Engineer: The target is PqqD, coenzyme PQQ synthesis protein D, from Intrasporangiaceae: MKVQRWEATDELLRDGEAAILIRGNVVRLTELSTVIYLLTDRAIDVRDLADQLESRFGVPTDDSTLRKTNDAVAELIRYGILRRA

The starting design is a nanobody: QVQLVESGGGLVQAGGSLRLSCAASGRTYSINAMGWFRQAPGKEREIVGAINWDSGRTYYADSVRGRVTISRDYAQNTVYLQMNSLKPEDTAVYYCAAHTSAVNFGPLSEGSYNYWGQGTQVTVSS

Here is the predicted structure of the unmutated complex.
Amino acid sequence: MKVQRWEATDELLRDGEAAILIRGNVVRLTELSTVIYLLTDRAIDVRDLADQLESRFGVPTDDSTLRKTNDAVAELIRYGILRRA
Amino acid sequence: QVQLVESGGGLVQAGGSLRLSCAASGRTYSINAMGWFRQAPGKEREIVGAINWDSGRTYYADSVRGRVTISRDYAQNTVYLQMNSLKPEDTAVYYCAAHTSAVNFGPLSEGSYNYWGQGTQVTVSS
Repeated sequence: MKVQRWEATDELLRDGEAAILIRGNVVRLTELSTVIYLLTDRAIDVRDLADQLESRFGVPTDDSTLRKTNDAVAELIRYGILRRA
Repeated sequence: QVQLVESGGGLVQAGGSLRLSCAASGRTYSINAMGWFRQAPGKEREIVGAINWDSGRTYYADSVRGRVTISRDYAQNTVYLQMNSLKPEDTAVYYCAAHTSAVNFGPLSEGSYNYWGQGTQVTVSS
């Protein structure tokens, strides 16, 4: 599955966490979700996204990063921040 | 689906040090941040500090800055609160909390935390 972010009206990045203005609402992203947001400027497969997150954060070698990435992506789609591409 | 258990509380003299621990279990892969809070008798619960789980970046309340350190053992799903130069005003029940959502209200905001431990008492004698 590929995902891509919607274009936000405005963005503020502070201490590794983004606050984005989208559809008149301010949504503050966790540090992980901020990196997901930054990496989804163009459409990306969720497995490739999880691989990049592992490289950046040095996470465990089991499937836990993919599960965490899938959960975060699903939530960000529900918030209208990401879309299926 | 995340359980948190604090330990390490007790009685300590002013000027002393104490280290609190919080062990997480359950769906620990879902943790995005861990926080330490405290509640003194007759007061509202307040943030002490927080740590982003994946990066290890820390945040501290102004009232404790320079006297506390938050660290984590990523492999054991445990967060620590090292407290130094303790004052009688630090007497409180200390709570560990976890944040598992993709969005938040800030790392120092109580509303960001959806799992809580039972608390451990810290008493600082004068």

How does it sit?

Analyst: In CDR3, the binder's Ala102 lies against the target's helical Ala72, Glu75 and Leu76, Val103 meets target Val27 and Tyr79, and Asn104 pairs its backbone with target Arg28. CDR1 runs along the target helix carrying Arg67, Lys68 and Asp71, while CDR2 covers target Glu31 and Phe57. Numbering is sequential along each chain, with no antibody scheme. Every structure and outcome here is computed, and none comes from a binding measurement.

Engineer: Is Ala102→Leu, in CDR3, beneficial, detrimental or neutral?

Analyst: Strongly detrimental, by prediction. Ala102's backbone hydrogen-bonds to target Thr30, Ser33 and Glu75, with its methyl group tucked against the helix. With leucine, no reliable binding arrangement emerges. A larger side chain probably keeps that backbone from getting close enough.

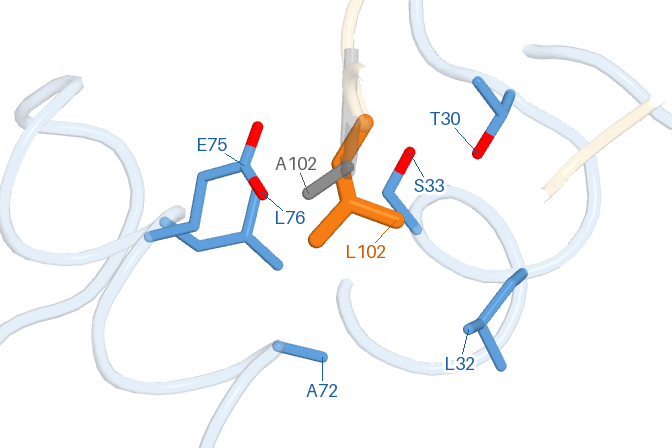
Ala102→Leu near target Thr30, Ser33, Ala72, Glu75 and Leu76, with the old side chain gray, the new one orange and target residues blue. Throughout, dashed lines are the polar contacts of just the one model drawn; the text follows the consensus of the predictions, so the two can differ.

Engineer: Is the Ser55→Thr candidate, in CDR2, a stronger binder?

Analyst: No, it's predicted to be far weaker. Ser55 hydrogen-bonds to target Glu31 and rests against Phe57. Threonine keeps the hydroxyl, yet the complex becomes uncertain. Its extra methyl may crowd the site or turn the hydroxyl away.

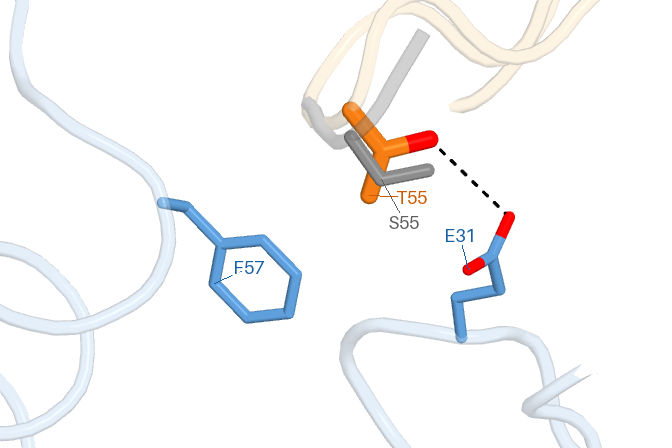
Ser55→Thr beside target Glu31 and Phe57.

Engineer: Is Asn52→Arg, also in CDR2, likely to strengthen binding?

Analyst: No, the prediction is that it weakens it. Asn52 simply leans on target Glu31. Arginine forms salt bridges with target Asp15, Glu17 and Glu31, and hydrogen-bonds to Asp15's backbone. Elsewhere, binder Tyr29 gains contact with target Ser64, but binder Asn32 loses its hydrogen bond to target Lys68. The charges match well, so the cost may lie in accommodating such a long side chain.

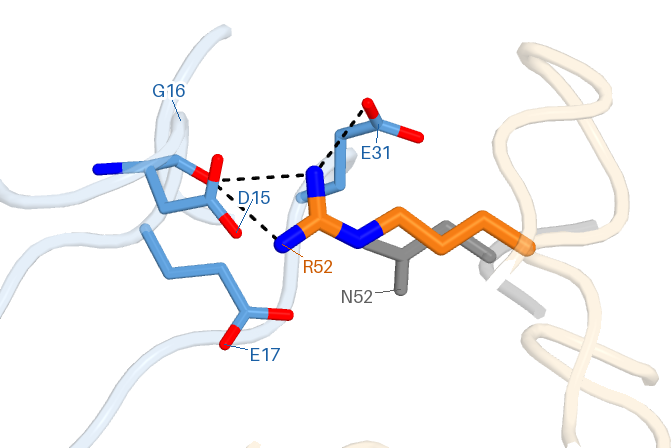
Asn52→Arg with target Asp15, Gly16, Glu17 and Glu31.

Engineer: Which label fits Tyr29→Val, in CDR1?

Analyst: Detrimental, with a large predicted loss. Tyr29 lies against target Arg67 and Lys68, whose long side chains suit an aromatic face. The valine candidate has no dependable placement, which suggests that a short hydrophobic group can't replace the ring.

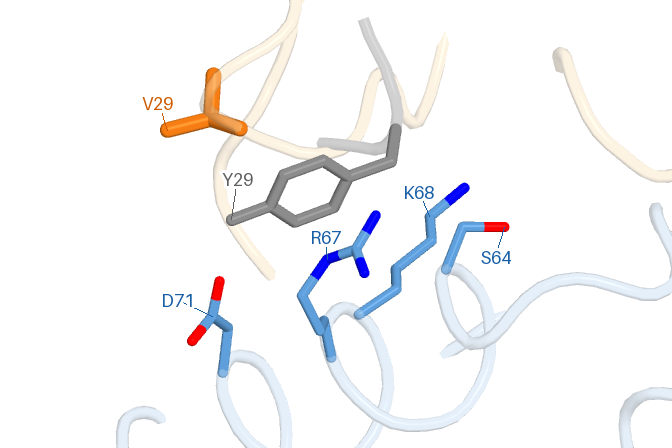
Tyr29→Val, laid onto the earlier design's pose, near target Ser64, Arg67, Lys68 and Asp71.

Engineer: Does Tyr29→Pro make a stronger binder?

Analyst: No, a much weaker one is expected, and its position on the target is unresolved. Proline also gives up the broad surface against target Arg67 and Lys68, and it restricts the loop's backbone.

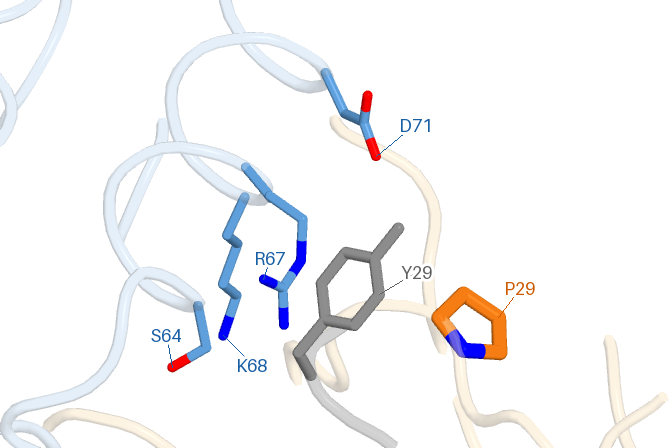
Tyr29→Pro, laid onto the earlier design's pose, near target Ser64, Arg67, Lys68 and Asp71.

Engineer: Is Tyr29→Ser likely to help?

Analyst: No, predicted binding falls sharply, again without a trustworthy complex. Serine offers a hydroxyl but little surface for target Arg67 and Lys68. All three replacements lack the aromatic ring, the likeliest common cause.

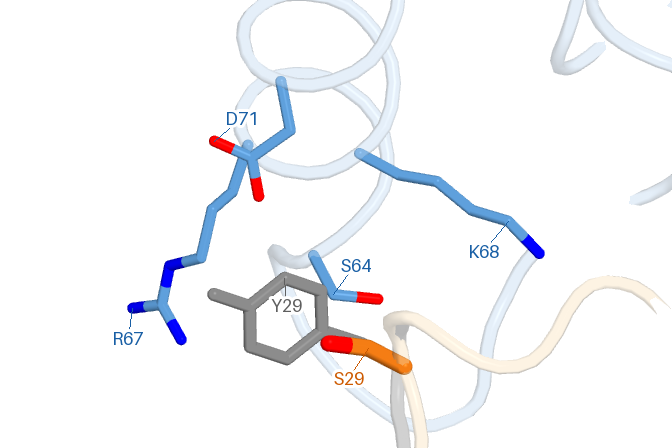
Tyr29→Ser near target Ser64, Arg67, Lys68 and Asp71.

Engineer: How would you label Ile31→Ala, in CDR1?

Analyst: Heavily detrimental, as computed. Ile31 hydrogen-bonds to target Lys68 through its backbone, which alanine could also do, yet the candidate doesn't settle convincingly on the target. The contacts don't explain this. Perhaps the isoleucine supports the loop's shape.

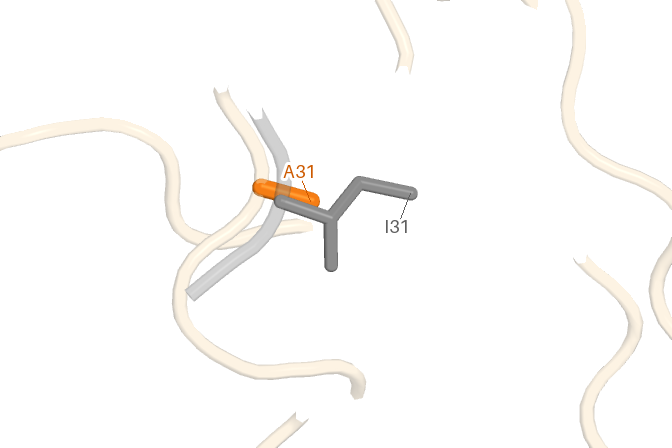
Ile31→Ala, with no target residue close enough to be drawn.

Engineer: Is the Ser101→Val candidate, in CDR3, a stronger binder?

Analyst: No, it's modelled as far weaker, with no clear docking arrangement. Ser101 hydrogen-bonds to target Glu75. Valine has no hydroxyl and would put a branched, nonpolar group beside that carboxylate, and either could be responsible.

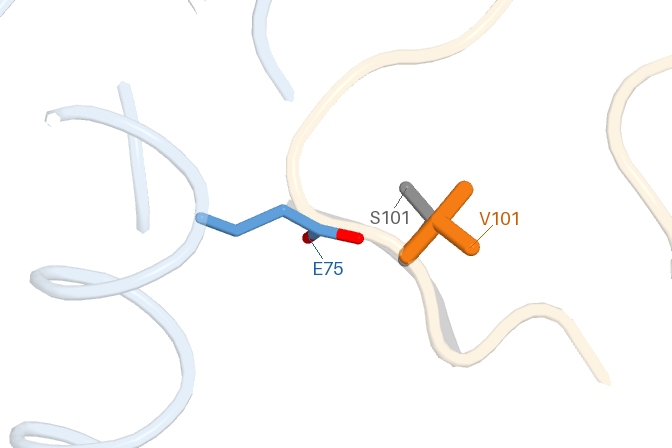
Ser101→Val beside target Glu75.

Engineer: Is Asn32→Tyr, in CDR1, likely to strengthen binding?

Analyst: Yes, the prediction is stronger binding. Asn32 makes a hydrogen bond to target Lys68. Tyrosine trades it for contact across target Thr30, Leu32 and Lys68, and binder Asp54 now also touches target Leu32. Covering this partly nonpolar patch seems worth more than the hydrogen bond. This becomes the best design so far.

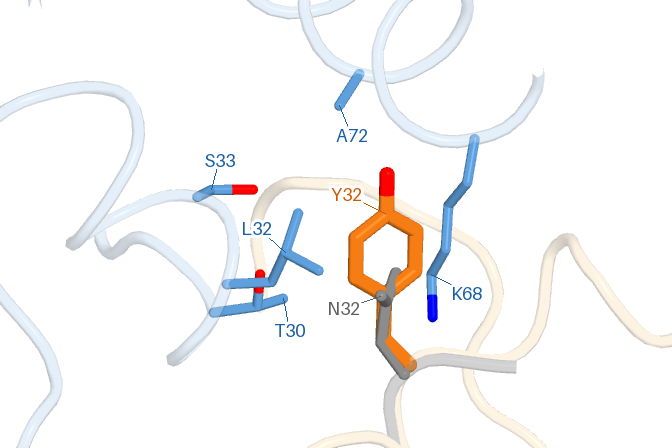
Asn32→Tyr among target Thr30, Leu32, Ser33, Lys68 and Ala72.

Engineer: With Tyr32 in the binder, what label does Ala102→Leu get?

Analyst: Detrimental again, by a wide predicted margin. Alanine holds its backbone bonds to target Thr30, Ser33 and Glu75, while leucine leaves the complex in doubt. The improved CDR1 doesn't compensate for what looks like a lack of room.

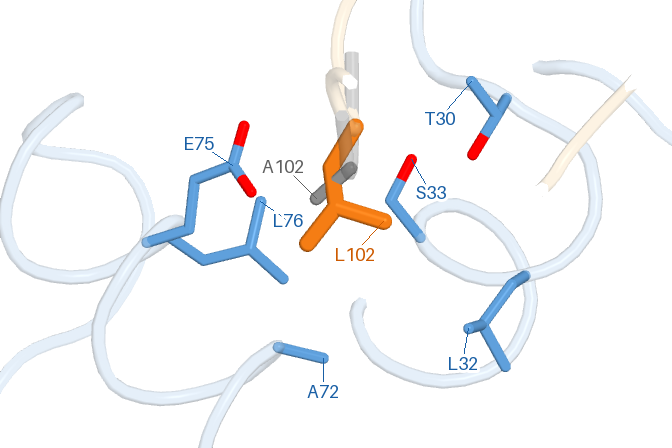
Ala102→Leu near target Thr30, Leu32, Ser33, Ala72, Glu75 and Leu76.

Engineer: Does Arg27→Ser, in CDR1, give a stronger binder?

Analyst: No, a weaker one, by prediction. Arg27 forms a salt bridge with target Asp71, whereas serine makes no lasting contact. Binder Tyr29 picks up a hydrogen bond to Asp71, apparently too little to replace the charge pair, and binder Asn104 no longer rests against target Arg28.

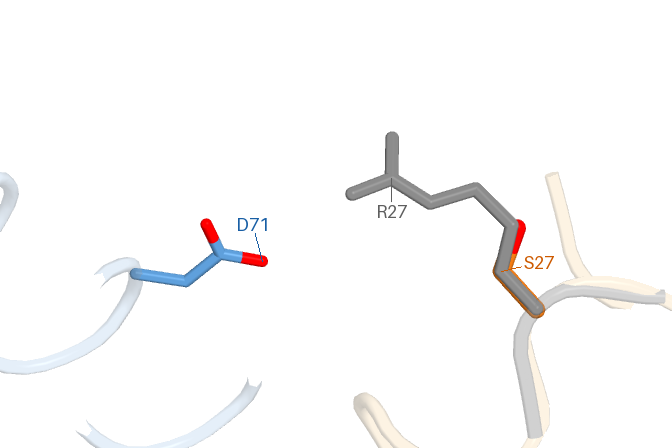
Arg27→Ser beside target Asp71.

Engineer: Is Phe105→Met, in CDR3, likely to improve binding?

Analyst: Yes, it's expected to. Both side chains only graze target Arg28, so the contacts don't account for the gain. Flexible methionine might let the loop settle more easily. The swap joins Tyr32 in the best design so far.

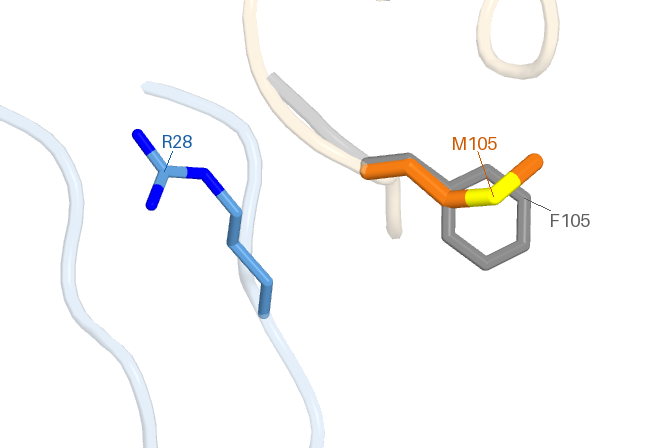
Phe105→Met near target Arg28.

Engineer: Is Ser30→Gly, in CDR1, beneficial, detrimental or neutral?

Analyst: Neutral in the predictions. Serine and glycine each make only marginal contact with target Lys68, so the hydroxyl seems to contribute little. The binder keeps Ser30.

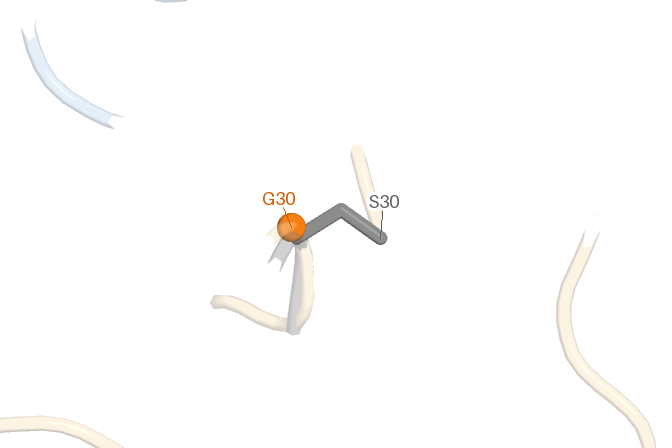
Ser30→Gly, with no target residue close enough to be drawn.

Engineer: Is the Tyr32→Ser candidate a stronger binder?

Analyst: No, it's computed to be weaker. Where tyrosine covers target Thr30, Leu32 and Lys68, serine just brushes Thr30 and Lys68. Binder Tyr59 also loses a hydrogen bond to the backbone of target Asp15. As with asparagine, a small polar residue seems to leave this patch underfilled.

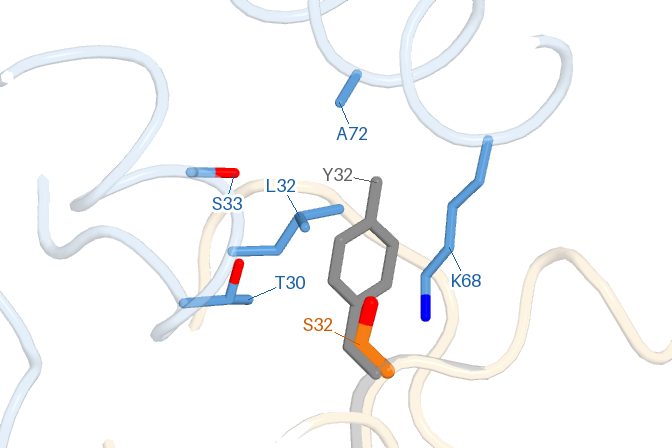
Tyr32→Ser among target Thr30, Leu32, Ser33, Lys68 and Ala72.

Engineer: Is Asn52→Asp likely to strengthen binding?

Analyst: Yes, by prediction, though the contacts don't say why. In the best design so far, Asn52 touches and hydrogen-bonds to target Glu31. Aspartate still touches it but loses that bond and brings negative charge close to target Glu17 and Glu31. Binder Tyr59 loses its bond to target Asp15's backbone, and binder Asn104 its contact with target Thr30. Aspartate does preserve asparagine's compact size, and the swap is carried forward.

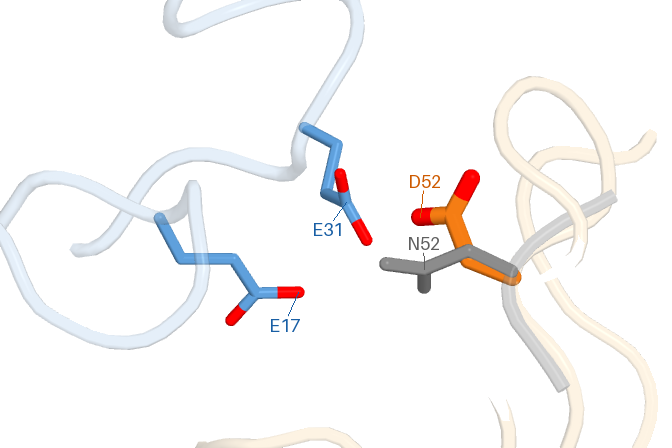
Asn52→Asp beside target Glu17 and Glu31.

Engineer: And the label for Asp52→Tyr?

Analyst: Detrimental, and the predicted drop is large. Tyrosine removes the like-charge pairing, hydrogen-bonds to target Glu17 and lies against Glu17 and Glu31. But CDR3's contacts shift. Binder Asn104 loses hydrogen bonds to target Glu17 and Arg28, along with its close fit against Arg28. It gains contact with target Thr30, and binder Met105 gains a backbone bond to Arg28. Since arginine also fares poorly here, bulk may be the problem.

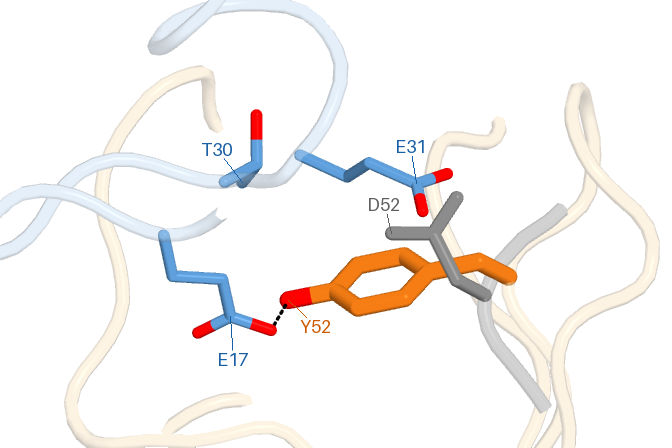
Asp52→Tyr with target Glu17, Thr30 and Glu31.

Engineer: Which design is best overall?

Analyst: The one carrying Asn32→Tyr/Asn52→Asp/Phe105→Met. It has a confidently modelled interface and is predicted to bind far better than the start.

Its sequence is: QVQLVESGGGLVQAGGSLRLSCAASGRTYSIYAMGWFRQAPGKEREIVGAIDWDSGRTYYADSVRGRVTISRDYAQNTVYLQMNSLKPEDTAVYYCAAHTSAVNMGPLSEGSYNYWGQGTQVTVSS

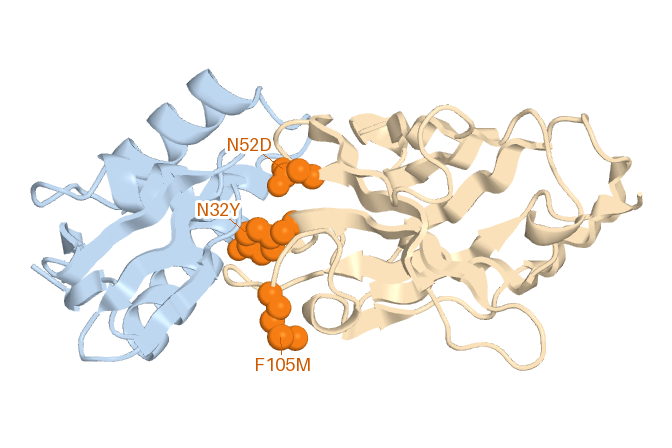
The whole final complex, with the target pale blue, the binder pale orange and the side chains that differ from the start as orange spheres.

Engineer: So what does this target want from a binder?

Analyst: The predictions favor a close-fitting CDR3, with Ser101 bonding to target Glu75 and a small Ala102 whose backbone reaches target Thr30, Ser33 and Glu75. Binder Val103 and Asn104 extend that contact to target Val27, Tyr79 and Arg28, though neither is varied here. In CDR1, they favor aromatic rings at binder positions 29 and 32, around target Lys68, a positive Arg27 opposite target Asp71, and keeping Ile31. In CDR2, they favor the small hydroxyl of Ser55 at target Glu31 and a compact residue at 52. Binder Asp54 and Arg57, also unvaried, form salt bridges with target Lys68 and Glu31 respectively.

They disfavor extra bulk at binder positions 52, 55 and 102, valine at 101, and smaller side chains at 27, 29, 31 and 32. Asp52 and Met105 are preferred for reasons the contacts leave open, and Arg52 shows that added salt bridges alone don't ensure better predicted binding.